Mutating a nanobody against a rhodanese-like protein

The target was a rhodanese-like domain-containing protein from Halobacteria.

Target sequence: MTVTEIDPDEVSPERVDIIDIRDTDDFREGHIPHAANIPLGDLEDVVDDRDWGDEVVVACYVGQTSKQAARLIDAYADDATVASMAGGYESWDGPLERPESRSPSSADDD

Starting nanobody, numbered sequentially along the chain: QWQLVESGGGLVQAGGSLRLSCTASGFLESALYVGWYRQTAGNEREWVAFILARSFIDYADSVKGRFTISRDNAKNTVYLQMNSLKPEDTAVYYCATAFYGRGGRYSWGQGTPVTVSS

The two are predicted to dock like this:
């Protein structure tokens, strides 16, 4: 059986752990609310040490590599349901956020 | 441009074995992902097996126990050893890679056909 896929319109960011496996620069430009960034190249190094929640959704650019990442996480996340977001960020029509920052790029301090 | 070349396909009787090779023109050890897929006419490509950069390996349920993926970085090659072949394994087999800086997109080979006769 292949990895479970979830349509982007069924993702509830406040109810699941979103793992964004894109490059960090792309994550910083905009990501699904509450997502954590673990680029695919780093995931193997950290997967065994992370406390996984009950429900995990993995997102990449187009929904391809997130399938393999979901299988990796599922191998280490004993009690979690792990799914890959179909179509990735290309198919995401929901809100996007950026990491909070005190940098000059903040629009709040004119 | 990365190029991937699959080889080792052919005609084999059910119960037989084949070893497929995927050789890259670039540095395969920098790949985030190397995987094998297969495709029959009129269908989407079906995932078969993959190996990640740190050697995490997984297989589709339909091939687990019969197929083995391995990597030889010195030869810039990934192998798929296919044993106990069934007519249902008949397909064109493709390898795919993903690299740092590609945003998780795959680069594909042109495929190698495998026919398993009953």

All structures here were predicted, and every statement about binding rests on a computed assessment of their interfaces rather than on measurement.

Variant 1. With F56Q, in the nanobody's CDR2 loop, predicted affinity fell sharply from that of the starting design. F56 had rested against target residues R71, L72, A75 and Y76, and its backbone had hydrogen-bonded to the target's E44. The variant could not be placed reliably, so its contacts were unknown. A polar amide was probably a poor substitute for a ring on this largely nonpolar patch.

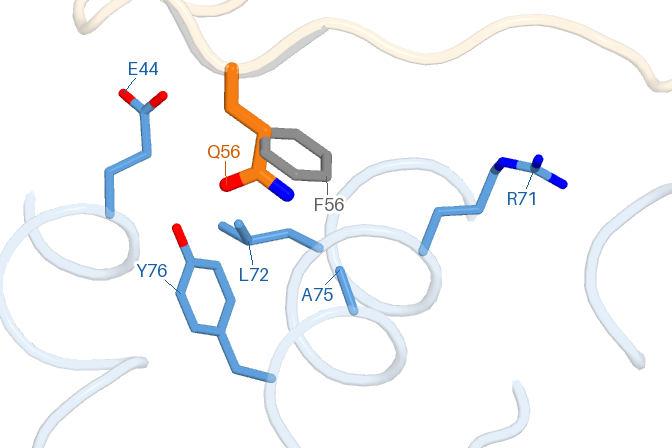
F56Q is overlaid on the earlier design's pose, with the old side chain in gray, the new one in orange and target residues E44, R71, L72, A75 and Y76 in blue. In every panel, a dashed line is a polar contact in that particular model; some don't hold up in repeat predictions, and the text doesn't count them.

Variant 2. G103L, in CDR3, left predicted affinity about where it was. Glycine had only grazed the target's Y61, whereas leucine lay against it, and the binder's K64 no longer sat near the like-charged target R71. Both changes looked favorable chemically, yet they brought no clear benefit, and the starting design remained the running best.

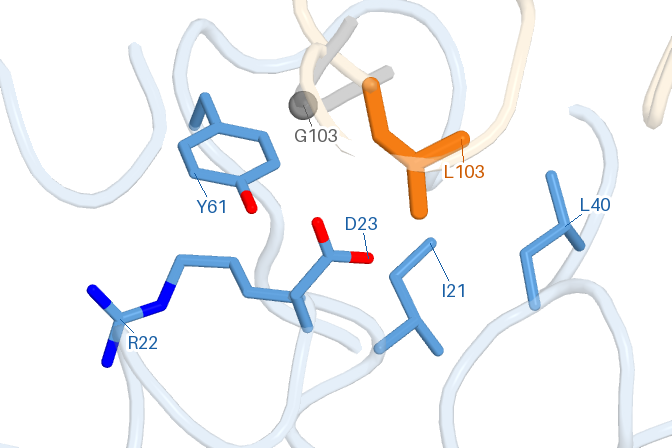
G103L is shown with target residues I21, R22, D23, L40 and Y61.

Variant 3. The CDR3 mutation Y100R improved the modelled interface and was carried forward. Tyrosine had packed against the target's G41, which arginine hardly reached, so the contacts did not explain the gain. The target is rich in acidic residues, and a positive charge may have helped at longer range.

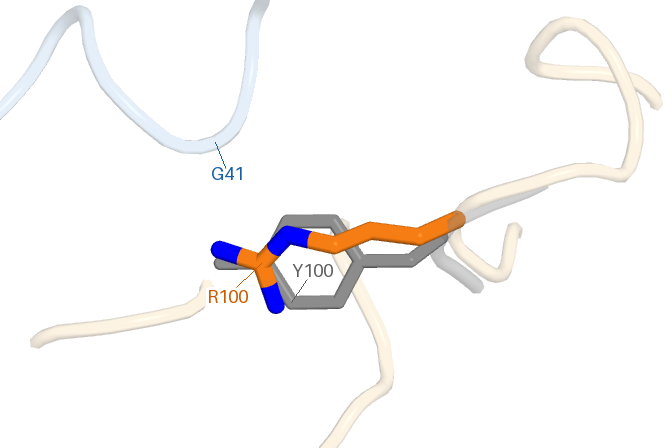
Y100R is shown beside the target's G41.

Variant 4. L52S, in CDR2, had a roughly neutral predicted effect and was not kept. Leucine had packed against target E44 and L72, while serine hydrogen-bonded to E44. The binder's S55 and F56 lost their contacts with E44, but in CDR1, L32 gained packing with target G41, and Y33 with target L40 and A69. The gains and losses may have cancelled.

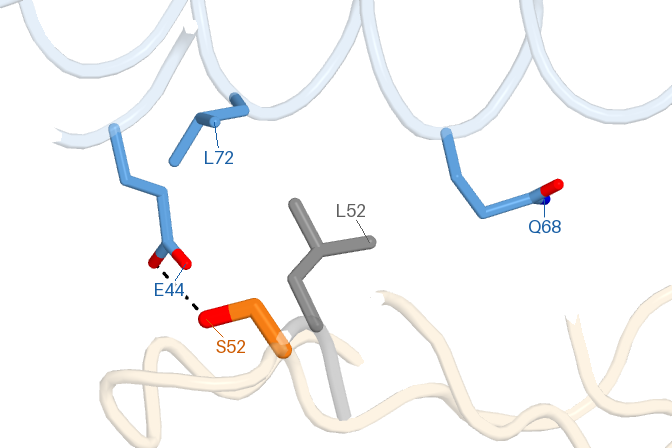
L52S appears with target residues E44, Q68 and L72.

Variant 5. With R100K in CDR3, the nanobody was about as likely to bind as the running best, by the model. Lysine lay against the target's D23, where arginine had only brushed its G41. The similar results fitted the idea that positive charge mattered more here than a particular contact, although both residues might simply have benefited from replacing tyrosine. R100 stayed.

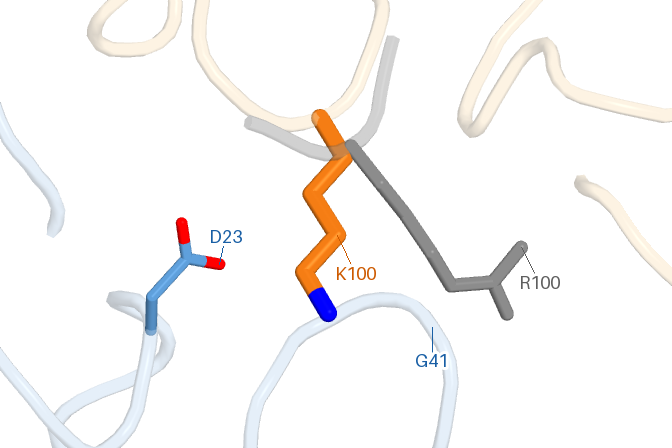
R100K is drawn with target residues D23 and G41.

Variant 6. G103L, now made alongside R100, again left predicted affinity essentially unchanged. As before, leucine turned a glancing contact with the target's Y61 into real packing. Extra nonpolar contact with this loop residue seemed insufficient in either background, and the mutation was dropped.

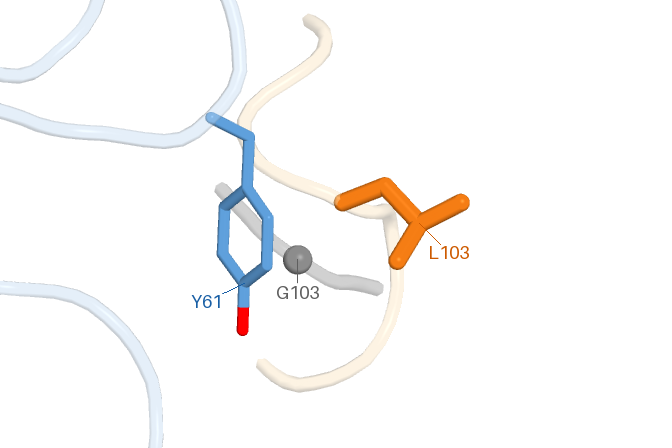
G103L is shown next to the target's Y61.

Variant 7. Y33N/F56I changed CDR1 and CDR2 together, and the modelled interface deteriorated severely. In the running best, Y33 packed against target Q68, and F56 against target E44, R71, L72 and A75. The variant had no trustworthy binding position from which to read new contacts. Branched isoleucine may have fitted poorly where the flat ring had been, but its effect could not be separated from that of asparagine. Neither was kept.

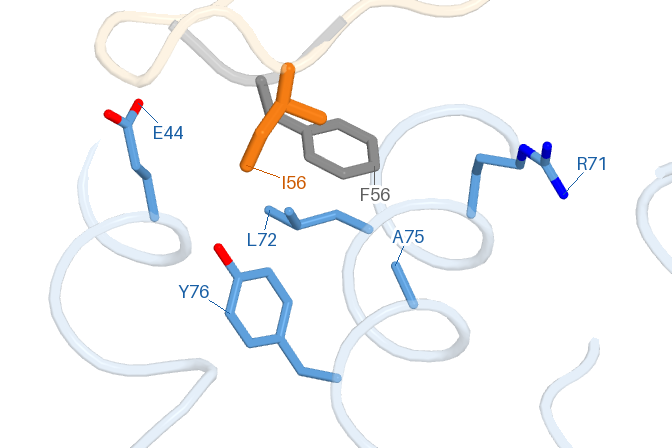
F56I is shown with target residues E44, R71, L72, A75 and Y76.

Variant 8. Predicted affinity rose with Y33V, in CDR1, and this variant became the running best. Valine kept tyrosine's packing against target Q68 and also met T65 on the same helix, while the binder's Y106 lost a hydrogen bond to the backbone of target Q64. A compact nonpolar side chain apparently fitted this part of the helix better than a large aromatic one.

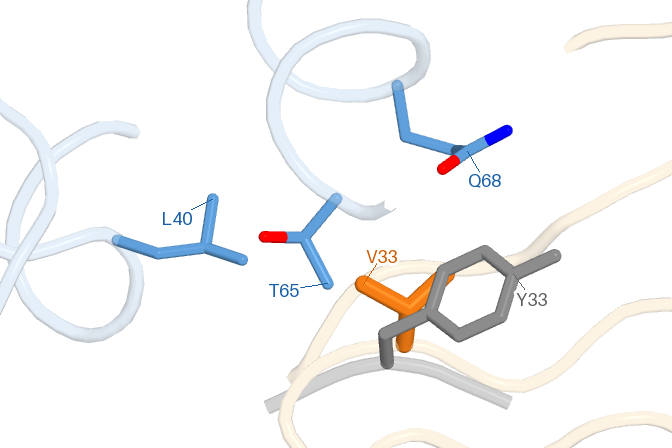
Y33V appears with target residues L40, T65 and Q68.

Variant 9. The CDR3 pair G103R/Y106F was expected to enhance affinity, and both mutations were carried forward. Where glycine had skimmed target Y61 and V62, arginine packed against Y61 and formed a salt bridge with target D26, using both its long stem and its charged tip. At binder position 106, hydrogen bonds to target Q64 and Q68 disappeared, and phenylalanine lay against T65 as well as Q64. Either mutation, or both, could have supplied the gain.

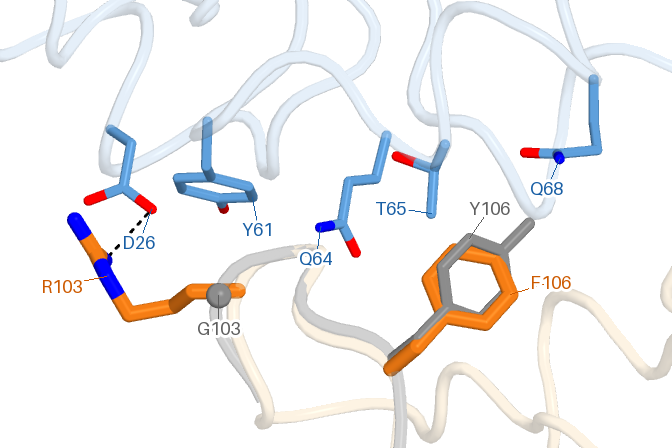
G103R/Y106F is shown with target residues D26, Y61, Q64, T65 and Q68.

Variant 10. F56L, in CDR2, made the nanobody much less likely to bind, by the model. Leucine still touched target E44 and L72 but lost the packing with R71 and A75 and the backbone hydrogen bond to E44. The binder's A53 also lost its bond to E44, and fresh packing by its F50 and L52 did not compensate. Hydrophobicity alone seemed inadequate without the ring's reach and shape, and F56 stayed.

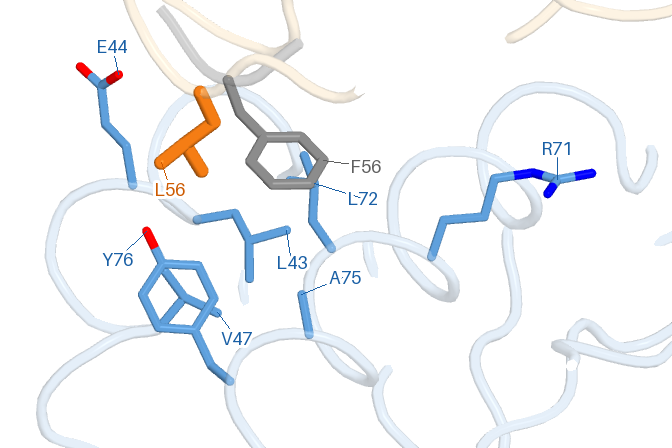
F56L is drawn among target residues including E44, R71, L72 and A75.

Variant 11. The predicted effect of A53H/F56R, both in CDR2, was negative, and the pair was discarded. Histidine preserved alanine's backbone hydrogen bond to target E44. Arginine kept contact with E44 and L72, added a salt bridge to target D48, and hydrogen-bonded to target Y76 and the E44 backbone, but no longer covered R71 or A75. The new polar contacts may not have repaid that lost packing, though histidine could also have contributed.

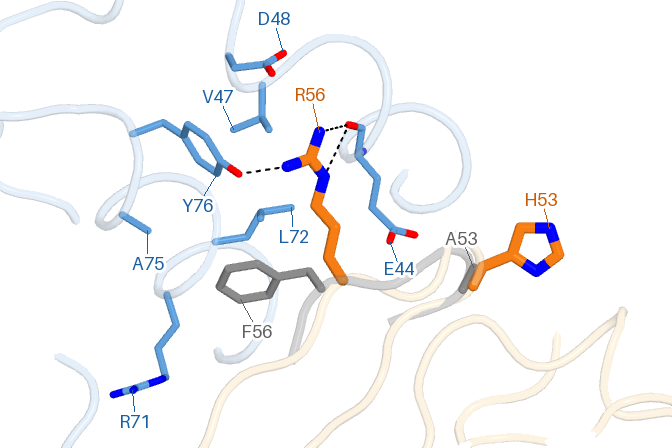
A53H/F56R appears with target residues including E44, D48, R71, L72 and Y76.

Variant 12. R103K, in CDR3, made no appreciable difference to predicted affinity. Lysine reproduced both the salt bridge to target D26 and the packing against target Y61, suggesting that either long, positively charged side chain could serve. The running best retained arginine.

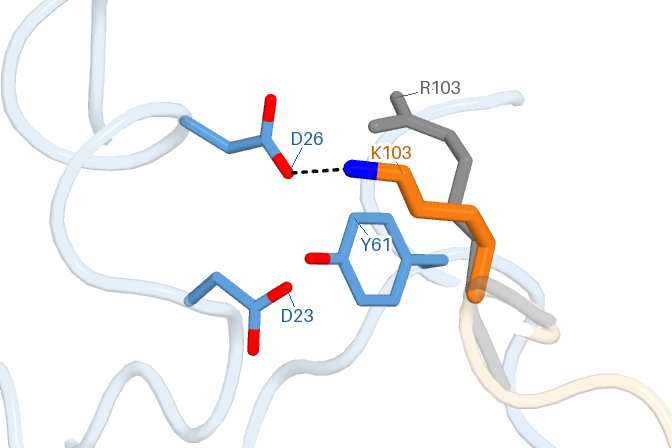
R103K is shown with target residues D23, D26 and Y61.

Variant 13. With F50S/S55N in CDR2, predicted affinity fell steeply. F50 had lain against target Q68 and R71, whereas serine scarcely reached Q68. Asparagine kept the backbone hydrogen bond from position 55 to target E44, but nearby contacts shifted: the binder's A53 lost its hydrogen bond to E44, and R54 traded packing with it for a salt bridge. Loss of the ring was a plausible cause, although this pair did not isolate it. Both mutations were dropped.

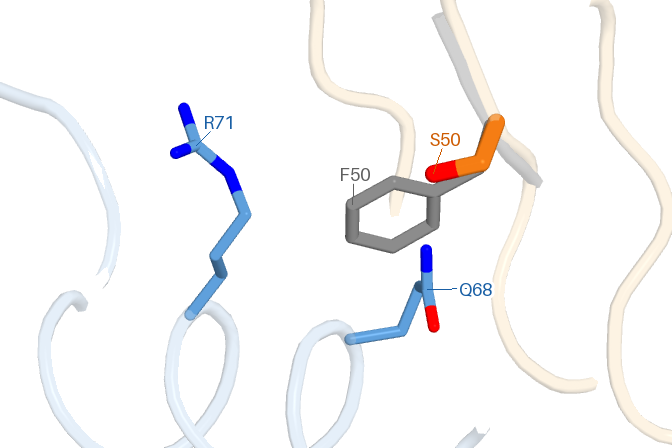
F50S is drawn beside target residues Q68 and R71.

Variant 14. The CDR2 mutation F56G was expected to reduce affinity greatly and was not kept. Glycine preserved the backbone hydrogen bond to target E44 but had no side chain to lay against E44, R71, L72 and A75. With no contact changes seen elsewhere, this pointed to the ring's packing as the main contribution of F56.

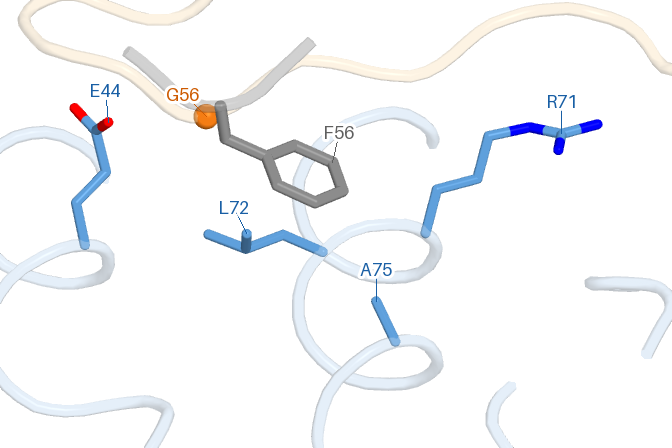
F56G is shown with target residues E44, R71, L72 and A75.

Variant 15. R54Y/G104R, spanning CDR2 and CDR3, had a strongly negative predicted effect. Tyrosine maintained the contacts with target E44 but replaced the salt bridge to target D45 with packing and a hydrogen bond. R104, unlike the glycine before it, packed against target Y61 and paired with target D26, while the binder's R103 lost that same salt bridge. One charge pair was thus removed and another merely transferred, which might explain the decline, though neither mutation was tested alone. The running best stood.

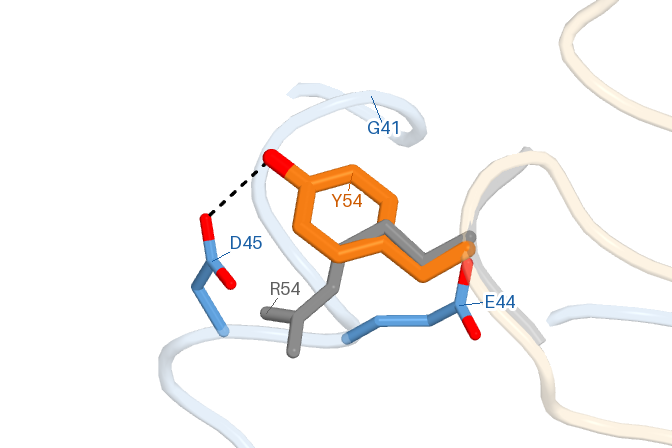
R54Y appears with target residues G41, E44 and D45.

Variant 16. F50Q, in CDR2, caused the modelled interface to deteriorate badly. Glutamine still packed against target Q68 but no longer against R71, and the binder's L52, A53 and R54 lost contacts with target E44, much as in variant 13. This single mutation suggested that the ring both covered R71 and helped position CDR2 around E44. F50 was retained.

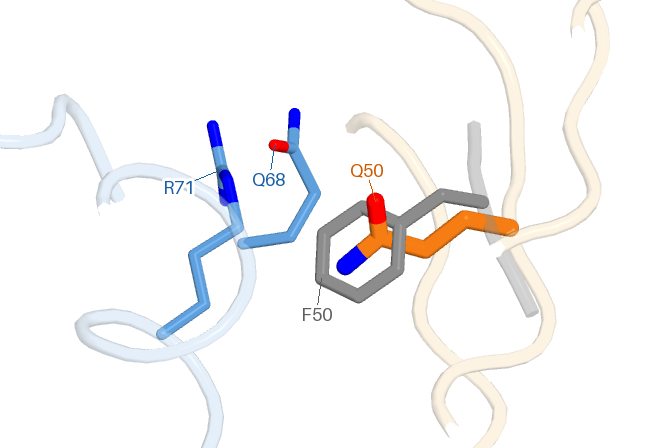
F50Q is shown beside target residues Q68 and R71.

Variant 17. Predicted affinity held steady with G104T, in CDR3, which was not adopted. Like glycine, threonine made only slight contact around target Y61 and V62. The binder's R103 lost its salt bridge to target D26 and F106 its packing with target T65, while R102 settled against target D23, D25 and D26. The loop appeared to have more than one comparable way to meet this acidic patch.

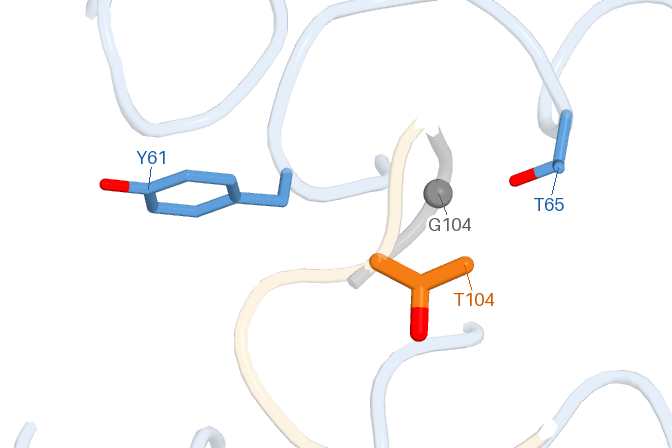
G104T is drawn with target residues Y61 and T65.

Variant 18. G101E, also in CDR3, left the modelled interface neither clearly better nor worse and was not carried forward. Neither residue made a consistent contact with the target, which probably explained why a negative charge was tolerated. Elsewhere, the binder's R100 gained packing and a salt bridge with target D23, and F106 lost its packing with target T65.

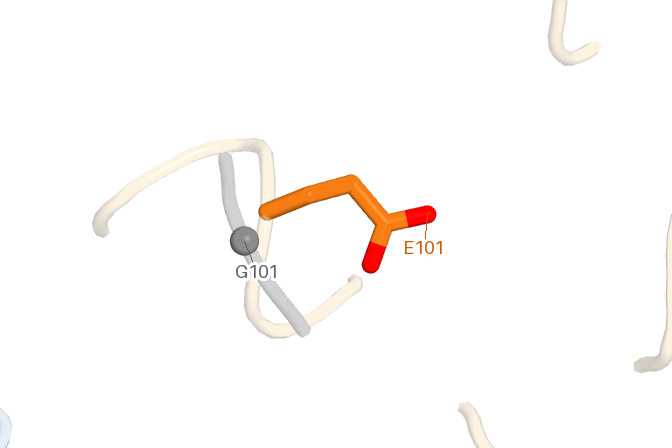
G101E is shown with no target residue near enough to be drawn.

The best design overall was variant 9, carrying Y33V/Y100R/G103R/Y106F. By the model, it was far more likely to bind than the starting nanobody, and its interface was predicted with confidence.

Final sequence: QWQLVESGGGLVQAGGSLRLSCTASGFLESALVVGWYRQTAGNEREWVAFILARSFIDYADSVKGRFTISRDNAKNTVYLQMNSLKPEDTAVYYCATAFRGRRGRFSWGQGTPVTVSS

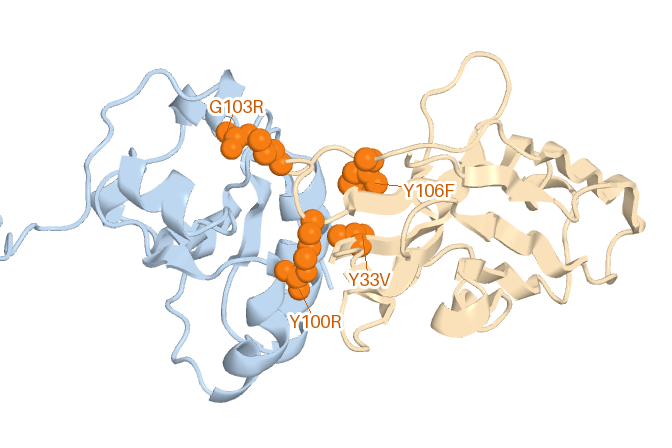
The whole final complex is shown with the target in pale blue, the binder in pale orange and the side chains that differ from the start as orange spheres.

Against this target, the predictions favor phenylalanine at binder positions 50 and 56, covering the target helix at Q68, R71, L72 and A75. Every variant that replaced either ring fared worse, even with another hydrophobic residue, so such mutations are best avoided. They also favor a CDR2 backbone that hydrogen-bonds to target E44 from positions 53 to 56, and probably R54 paired with target D45, while position 52 accepted leucine or serine. The binder's L32 against target L40, Y37 bonded to target Q68, and W47 and D58 at target R71 also belonged to the final interface but were never varied.

Around that core, the predictions favor a compact valine at binder position 33, arginine or lysine at 100, and arginine or lysine at 103, near target D26 and Y61, in combination with F106 against target Q64 and T65. Positions 101 and 104 tolerated the single mutations tried. An added contact was no guarantee of higher predicted affinity, least of all when it came at the cost of aromatic packing in CDR2.